The target is the Campylobacter type III restriction-modification system EcoPI enzyme mod, or possibly one domain of it.

Target sequence: MTALLTTFAVYDGIKLTDEPKRVDLEGYEGYYAQKKLYLINENFNGKNLKALVEKIDSDKEFAPEKIVIYEPSFESSRWRELDEVIKNYANKKNLQISLIARH

Starting nanobody, numbered sequentially along the chain: EVQLVESGGGLVQPGGSLRLSCTASGMISGIKETGWYRQAPGNQRELAATISGDGTTKYADSVKGRFTISRDKNTVYLQMNSLKPEDTAVYYCHLVLFKGVFVEFEYWGQGTQVTVSS

Folding the sequences together gives this model.
């Protein structure tokens, strides 16, 4: 587990024994534990975003309540797109999802 | 790019006082909330005190009446009076900004140690 992922997990109170597991989003690797999803790798794009929403919608064991992005890995256009899509999806489905950008 | 610079920690006797400060460098607009969280060894990080963009303050029950949070522009202060050994922790500056329509941009400082001991 990278130092960055460990740091973010500690911020969120995730115990070292409960390391986030890898999640594939159409070729983009995210990390998921305790209803927290970490998107820290570069090159997140529209197909990965579609896959994220589809996975939340279809996989009962994947129900993030907090989605954390690493801001330096996202161009402004990418995190703004994610921002709008997650807002609209959460509102439409009446879900409690927090979207957090960290540096 | 926003960075948080904390100061004011140290070693103090029970009943003493410390004043923490945290200055945000870079372009700051749209402050939602800022303040301090603390983490004692073996514990999860917990809220100590926060102040929202509109000036509303929030305190952990364990510090009410002893700690006072305030903000002046890009600097947030925590006045800690009547310190107790159970206040011993690393105190982390925390800042949340609005930049998008939903996303919260969250920043953490590196932490400053506060030790209350005889």
């Amino acid at each position: 587990m990278t130092a960055l992922l460990t740091t973010f997990a500690v911020y969120d109170g995730i115990k070292l024994t409960d390391e986030p597991k890898r999640v594939d989003l159409e070729g983009y690797e995210g990390y998921y534990a305790q209803k927290k999803l970490y998107l820290i790798n570069e090159n997140f794009n529209g197909k990965n975003l579609k896959a994220l929403v589809e996975k939340i919608d279809s996989d009962k064991e994947f129900a993030p309540e907090k989605i954390v992005i690493y801001e330096p890995s996202f161009e402004s256009s990418r995190w703004r797109e994610l921002d709008e899509v997650i807002k609209n999806y959460a509102n439409k489905k009446n879900l409690q999802i927090s979207l957090i950008a960290r540096h | 790019e926003v960075q948080l610079v904390e100061s004011g920690g140290g070693l103090v006797q029970p009943g003493g006082s410390l004043r923490l400060s945290c200055t945000a460098s870079g372009m700051i607009s749209g402050i939602k909330e800022t303040g301090w969280y603390r983490q004692a060894p073996g514990n999860q990080r917990e809220l100590a005190a926060t102040i929202s963009g509109d000036g509303t303050t929030k305190y952990a029950d364990s510090v009410k009446g002893r700690f006072t949070i305030s903000r002046d522009k890009n600097t947030v202060y925590l006045q800690m009076n009547s310190l107790k050994p159970e206040d011993t922790a690393v105190y982390y500056c925390h800042l949340v900004l609005f930049k998008g329509v939903f996303v919260e941009f969250e920043y953490w400082g590196q932490g400053t140690q506060v030790t209350v001991s005889s």

Every structure and outcome here comes from computational prediction, with no binding measured.

What happens when the nanobody's CDR3 takes the substitution glutamate 106 to aspartate?

Result: The mutant ranks far worse than the starting design, which remains the reference. Glu106 lies against the target's Ile100 and Arg102, forms a salt bridge with Arg102 and shares backbone hydrogen bonding with Ala101. Aspartate keeps the charge on a shorter side chain, but this mutant cannot be placed reliably, so the cause is unclear.

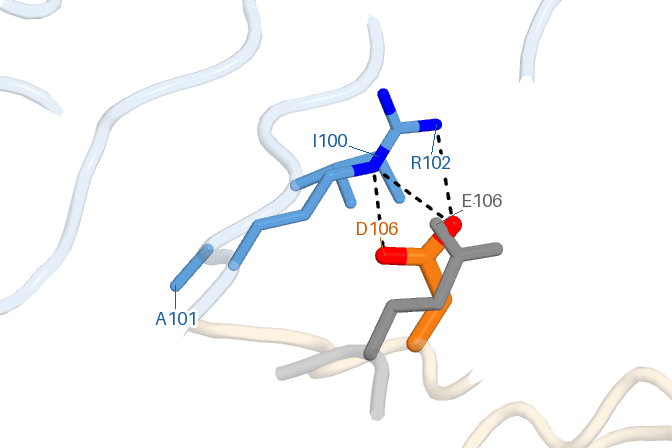
Glutamate 106 to aspartate beside target Ile100, Ala101 and Arg102, with the old side chain gray, the new one orange and target residues blue. These views use one predicted model apiece and draw its polar contacts as dashes; the description keeps to bonds found in a majority of the models.

How does phenylalanine 105 to histidine fare, one position earlier?

Result: It scores far below the reference. The phenylalanine rests against the target's Glu71, Trp79 and Ala101. With histidine's smaller, more polar ring, no dependable complex emerges from which to read contacts.

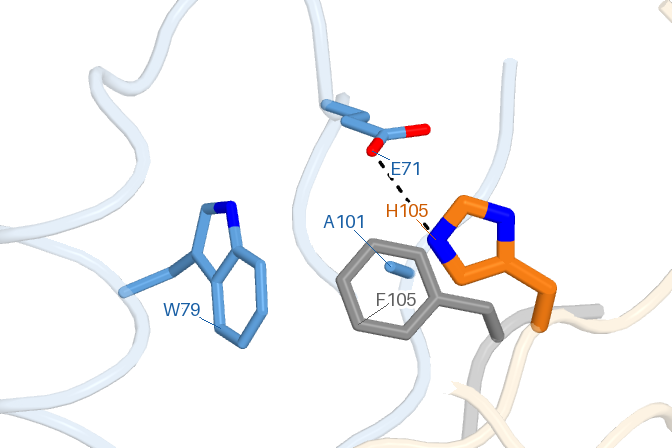
Phenylalanine 105 to histidine, with target Glu71, Trp79 and Ala101.

What about glutamate 104 to alanine together with glutamate 106 to aspartate?

Result: The pair is predicted to weaken binding greatly. In the reference, Glu104 hydrogen bonds backbone to backbone with Leu99 and Ala101 in a target strand, something alanine could also do. The mutant's position is uncertain, however, and since Asp106 alone has the same effect, we learn little about Ala104.

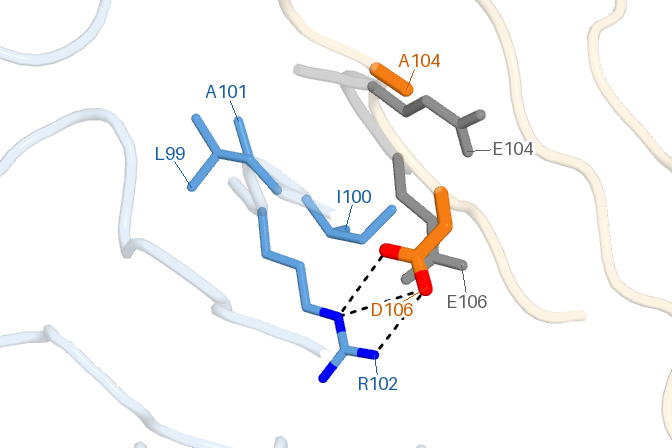
Glutamate 104 to alanine and glutamate 106 to aspartate, with target residues Leu99 through Arg102.

And glutamate 104 to alanine combined with phenylalanine 105 to serine?

Result: This mutant ranks better and becomes the reference. Ala104 keeps the backbone bonds to the target's Leu99 and Ala101, while Ser105 gives up the ring's contacts and only grazes Ala101. The nanobody's Lys99 now forms a salt bridge with target Glu71 and leans on Trp79, perhaps using room the ring has vacated. In the framework, Gln44 gains contact with target Lys15, and Glu1 loses target His103. Neither substitution can be credited alone.

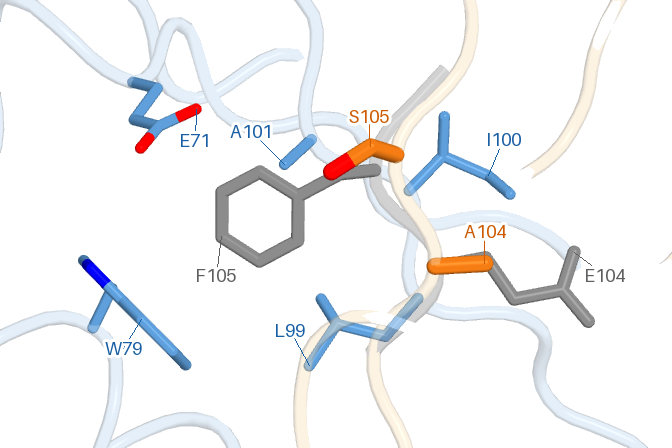
Glutamate 104 to alanine and phenylalanine 105 to serine, with target Glu71, Trp79, Leu99 and Ala101.

What does valine 101 to glutamine do, also in CDR3?

Result: Predicted binding is essentially unchanged, and valine stays. Val101 touches Glu84 and Lys87 on a target helix, and its backbone hydrogen bonds to Asp83. Glutamine preserves that bond and trades the packing for a hydrogen bond to Lys87, apparently an even exchange.

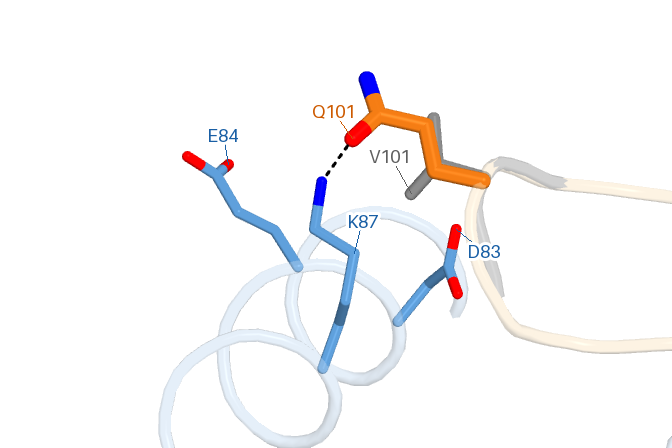
Valine 101 to glutamine, with target Asp83, Glu84 and Lys87.

How does valine 101 to arginine compare?

Result: Arginine is predicted to diminish binding. The backbone bond to target Asp83 survives, but valine's packing gives way to a positive charge close to the target's Lys87. Repulsion is the likely cost, given that neutral glutamine is tolerated.

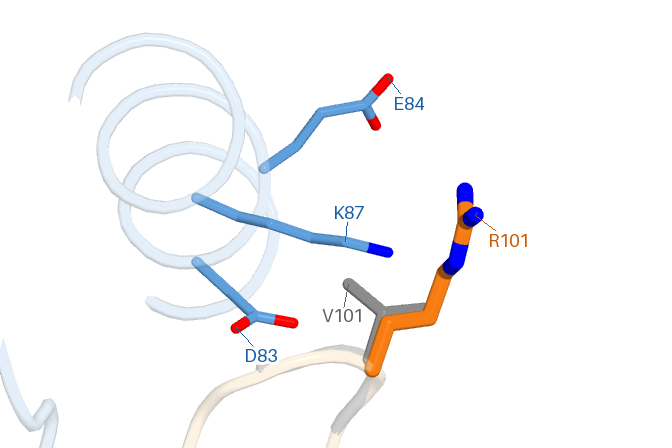
Valine 101 to arginine, with target Asp83, Glu84 and Lys87.

What is the effect of valine 103 to isoleucine, further along the loop?

Result: The substitution is predicted to strengthen binding and is carried forward. Val103 sits between a target helix and strand, touching Trp79, Asp83, Leu99, Ile100 and Ala101, with a backbone bond to Asp83. Isoleucine keeps all of this and also reaches target Ile69. Its extra carbon probably fills this largely hydrophobic pocket more completely.

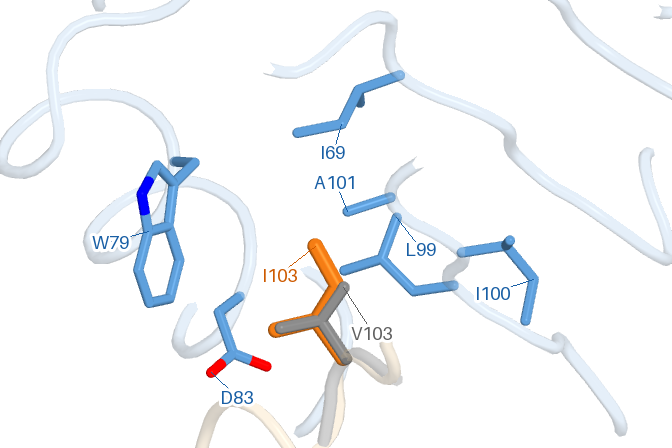
Valine 103 to isoleucine, with target Ile69, Trp79, Asp83, Leu99, Ile100 and Ala101.

Next door, what comes of phenylalanine 102 to leucine?

Result: The mutant scores about level with the reference, so phenylalanine stays. Its ring nestles among the target's Ile86, Lys87, Ile97 and Leu99, while its backbone bonds to Asp83. Leucine keeps everything except Ile97, and the nanobody's Ile103 loses touch with target Ile100. An aromatic ring seems optional here.

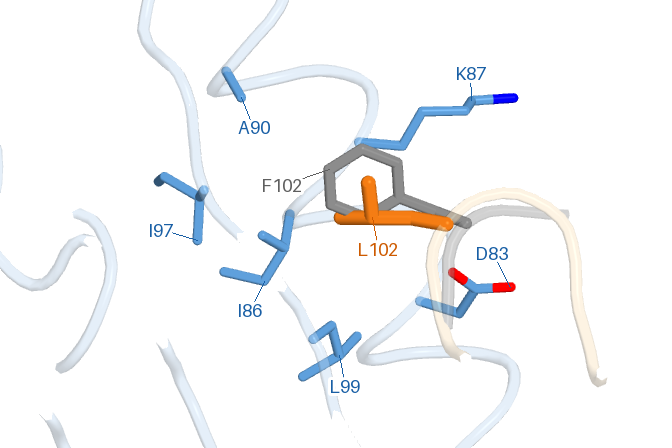
Phenylalanine 102 to leucine, with target Asp83, Ile86, Lys87, Ile97 and Leu99.

What about valine 101 to isoleucine?

Result: The ranking hardly moves, and the reference stands. Both residues touch target Lys87 and bond to Asp83 through the backbone. The added carbon finds no new partner, which may explain the indifference.

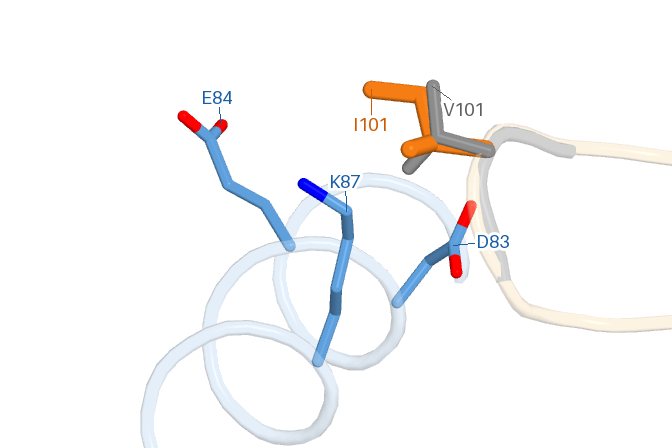
Valine 101 to isoleucine, with target Asp83, Glu84 and Lys87.

How does the loop respond to glycine 100 to lysine?

Result: Lysine is predicted to weaken binding sharply. Gly100 just skims the target's Trp79 and Asp83. Lysine presses against both but brings its charge near target Arg80. Its neighbours also lose contacts: Val101 its backbone bond to Asp83, Phe102 its contact with Ile97, and Ile103 its contact with target Ile100. Repulsion and added bulk may both disturb the loop.

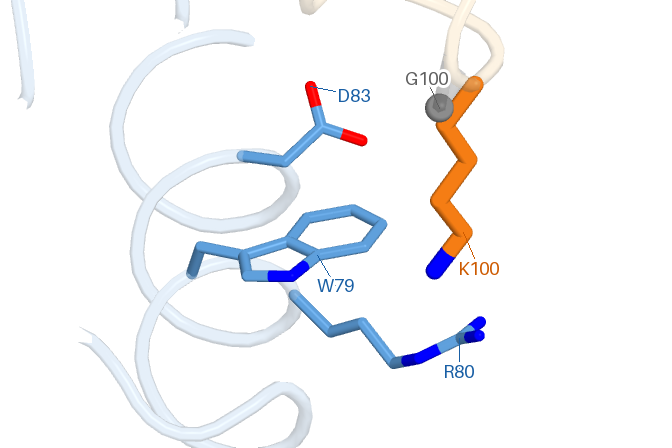
Glycine 100 to lysine, with target Trp79, Arg80 and Asp83.

What does glutamate 106 to aspartate do in the current reference?

Result: It scores above the reference and takes its place. Aspartate retains the salt bridge with target Arg102, the packing against Ile100 and Arg102, and the backbone bonding to Ala101. In this background Glu106 sits close to the target's negatively charged Asp12, and the shorter side chain avoids it, plausibly easing repulsion. The same substitution ranks far worse in the starting design, so its effect depends on the surrounding residues.

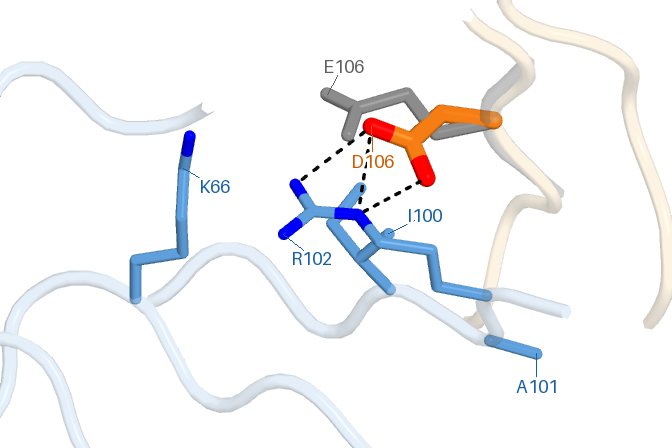
Glutamate 106 to aspartate, with target Lys66, Ile100, Ala101 and Arg102.

What follows from isoleucine 103 to glutamine?

Result: The mutant ranks far worse. Isoleucine fills the pocket lined by the target's Ile69, Trp79, Leu99 and Ala101, whereas with glutamine the model cannot settle on a placement. Burying a polar amide among these hydrophobic side chains is probably costly.

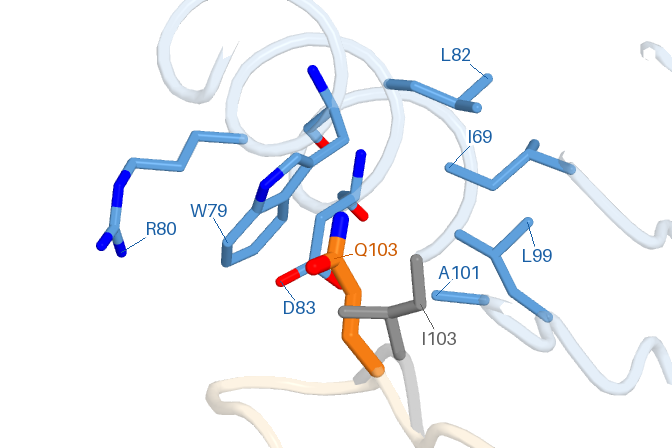
Isoleucine 103 to glutamine, laid onto the earlier design's pose, with target Ile69, Trp79, Asp83, Leu99 and Ala101.

How does phenylalanine 102 to histidine fare?

Result: Predicted binding holds roughly steady, and the reference is kept. Histidine retains the backbone bond to target Asp83 and the contact with Lys87. It gives up packing with Ile86, Ile97 and Leu99 but hydrogen bonds to the backbone of Ile97, which may compensate. The nanobody's Ile103 also loses target Ile69.

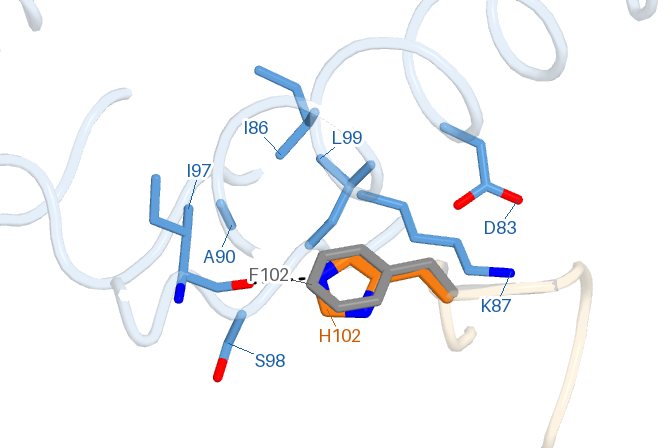
Phenylalanine 102 to histidine, with target Asp83, Ile86, Lys87, Ile97 and Leu99.

And serine 105 to histidine?

Result: Histidine is predicted to diminish binding substantially. Like serine, it only brushes the target's Glu71 and Ala101, adding a faint contact with His103. The nanobody's Lys99 gains packing against Glu71, but Asp106 loses its backbone bonding to Ala101, and Ile103 loses target Ile100. A disturbed strand pairing could account for the drop.

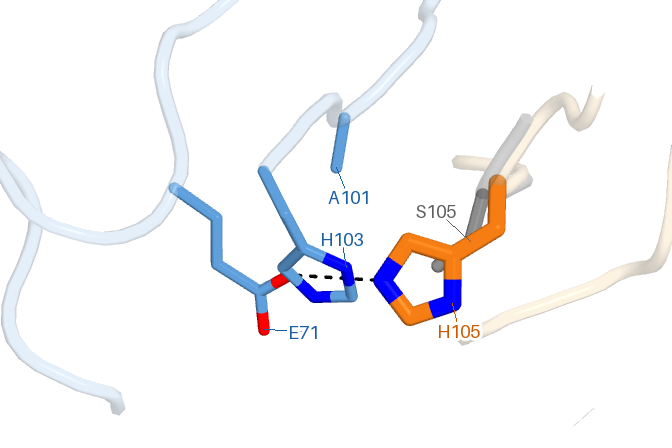
Serine 105 to histidine, with target Glu71, Ala101 and His103.

What happens with phenylalanine 102 to methionine plus alanine 104 to proline?

Result: The double mutant scores far below the reference. Its placement is too uncertain to show whether Phe102's hydrophobic contacts or Ala104's backbone bonds to target Leu99 and Ala101 survive. Proline is the natural suspect, since it lacks the amide hydrogen used in strand pairing, but neither substitution is tested alone.

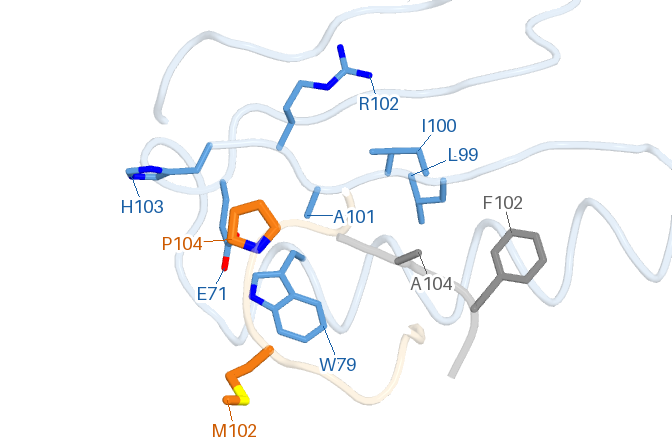
Phenylalanine 102 to methionine and alanine 104 to proline, laid onto the earlier design's pose, with target Trp79, Leu99, Ile100 and Ala101.

What does serine 105 to glutamine bring?

Result: It ranks about the same, so serine stays. Glutamine turns serine's glancing contacts into a hydrogen bond with target Glu71 and firmer contact with Ala101. The contacts do not explain why this brings no gain, but they suggest that size alone is not histidine's problem here.

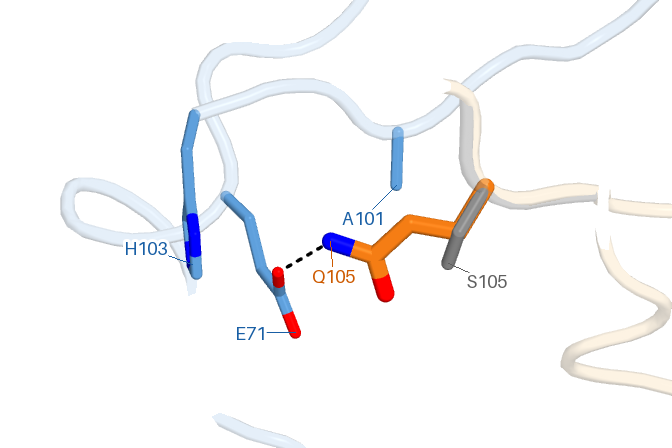
Serine 105 to glutamine, with target Glu71, Ala101 and His103.

The best design overall carries valine 103 to isoleucine, glutamate 104 to alanine, phenylalanine 105 to serine and glutamate 106 to aspartate. It ranks far better than the start, with a confidently predicted interface.

Final sequence: EVQLVESGGGLVQPGGSLRLSCTASGMISGIKETGWYRQAPGNQRELAATISGDGTTKYADSVKGRFTISRDKNTVYLQMNSLKPEDTAVYYCHLVLFKGVFIASDYWGQGTQVTVSS

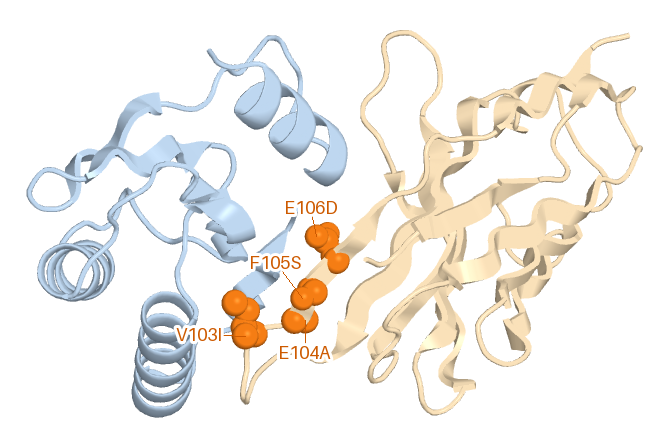
The whole final complex, with the target pale blue, the nanobody pale orange and the side chains that differ from the start as orange spheres.

For this target, the predictions favor a CDR3 held by its backbone: nanobody positions 101 to 103 bond to target Asp83, while 104 and 106 pair with the strand at target Leu99 and Ala101. Nanobody position 103 does best with a branched hydrophobic side chain long enough to reach target Ile69. Position 102 accepts phenylalanine, leucine or histidine, 101 accepts valine, isoleucine or glutamine, and 105 accepts serine or glutamine.

Salt bridges flank this core, from nanobody Lys99 to target Glu71 and from 106 to target Arg102, where aspartate is preferred once Ile103, Ala104 and Ser105 are in place. Framework Arg45 and Trp108 rest against target Tyr11, though neither is varied. On the nanobody, the predictions argue against lysine at 100 and arginine at 101, both near positive target residues, as well as glutamine at 103, histidine at 105 and probably proline at 104.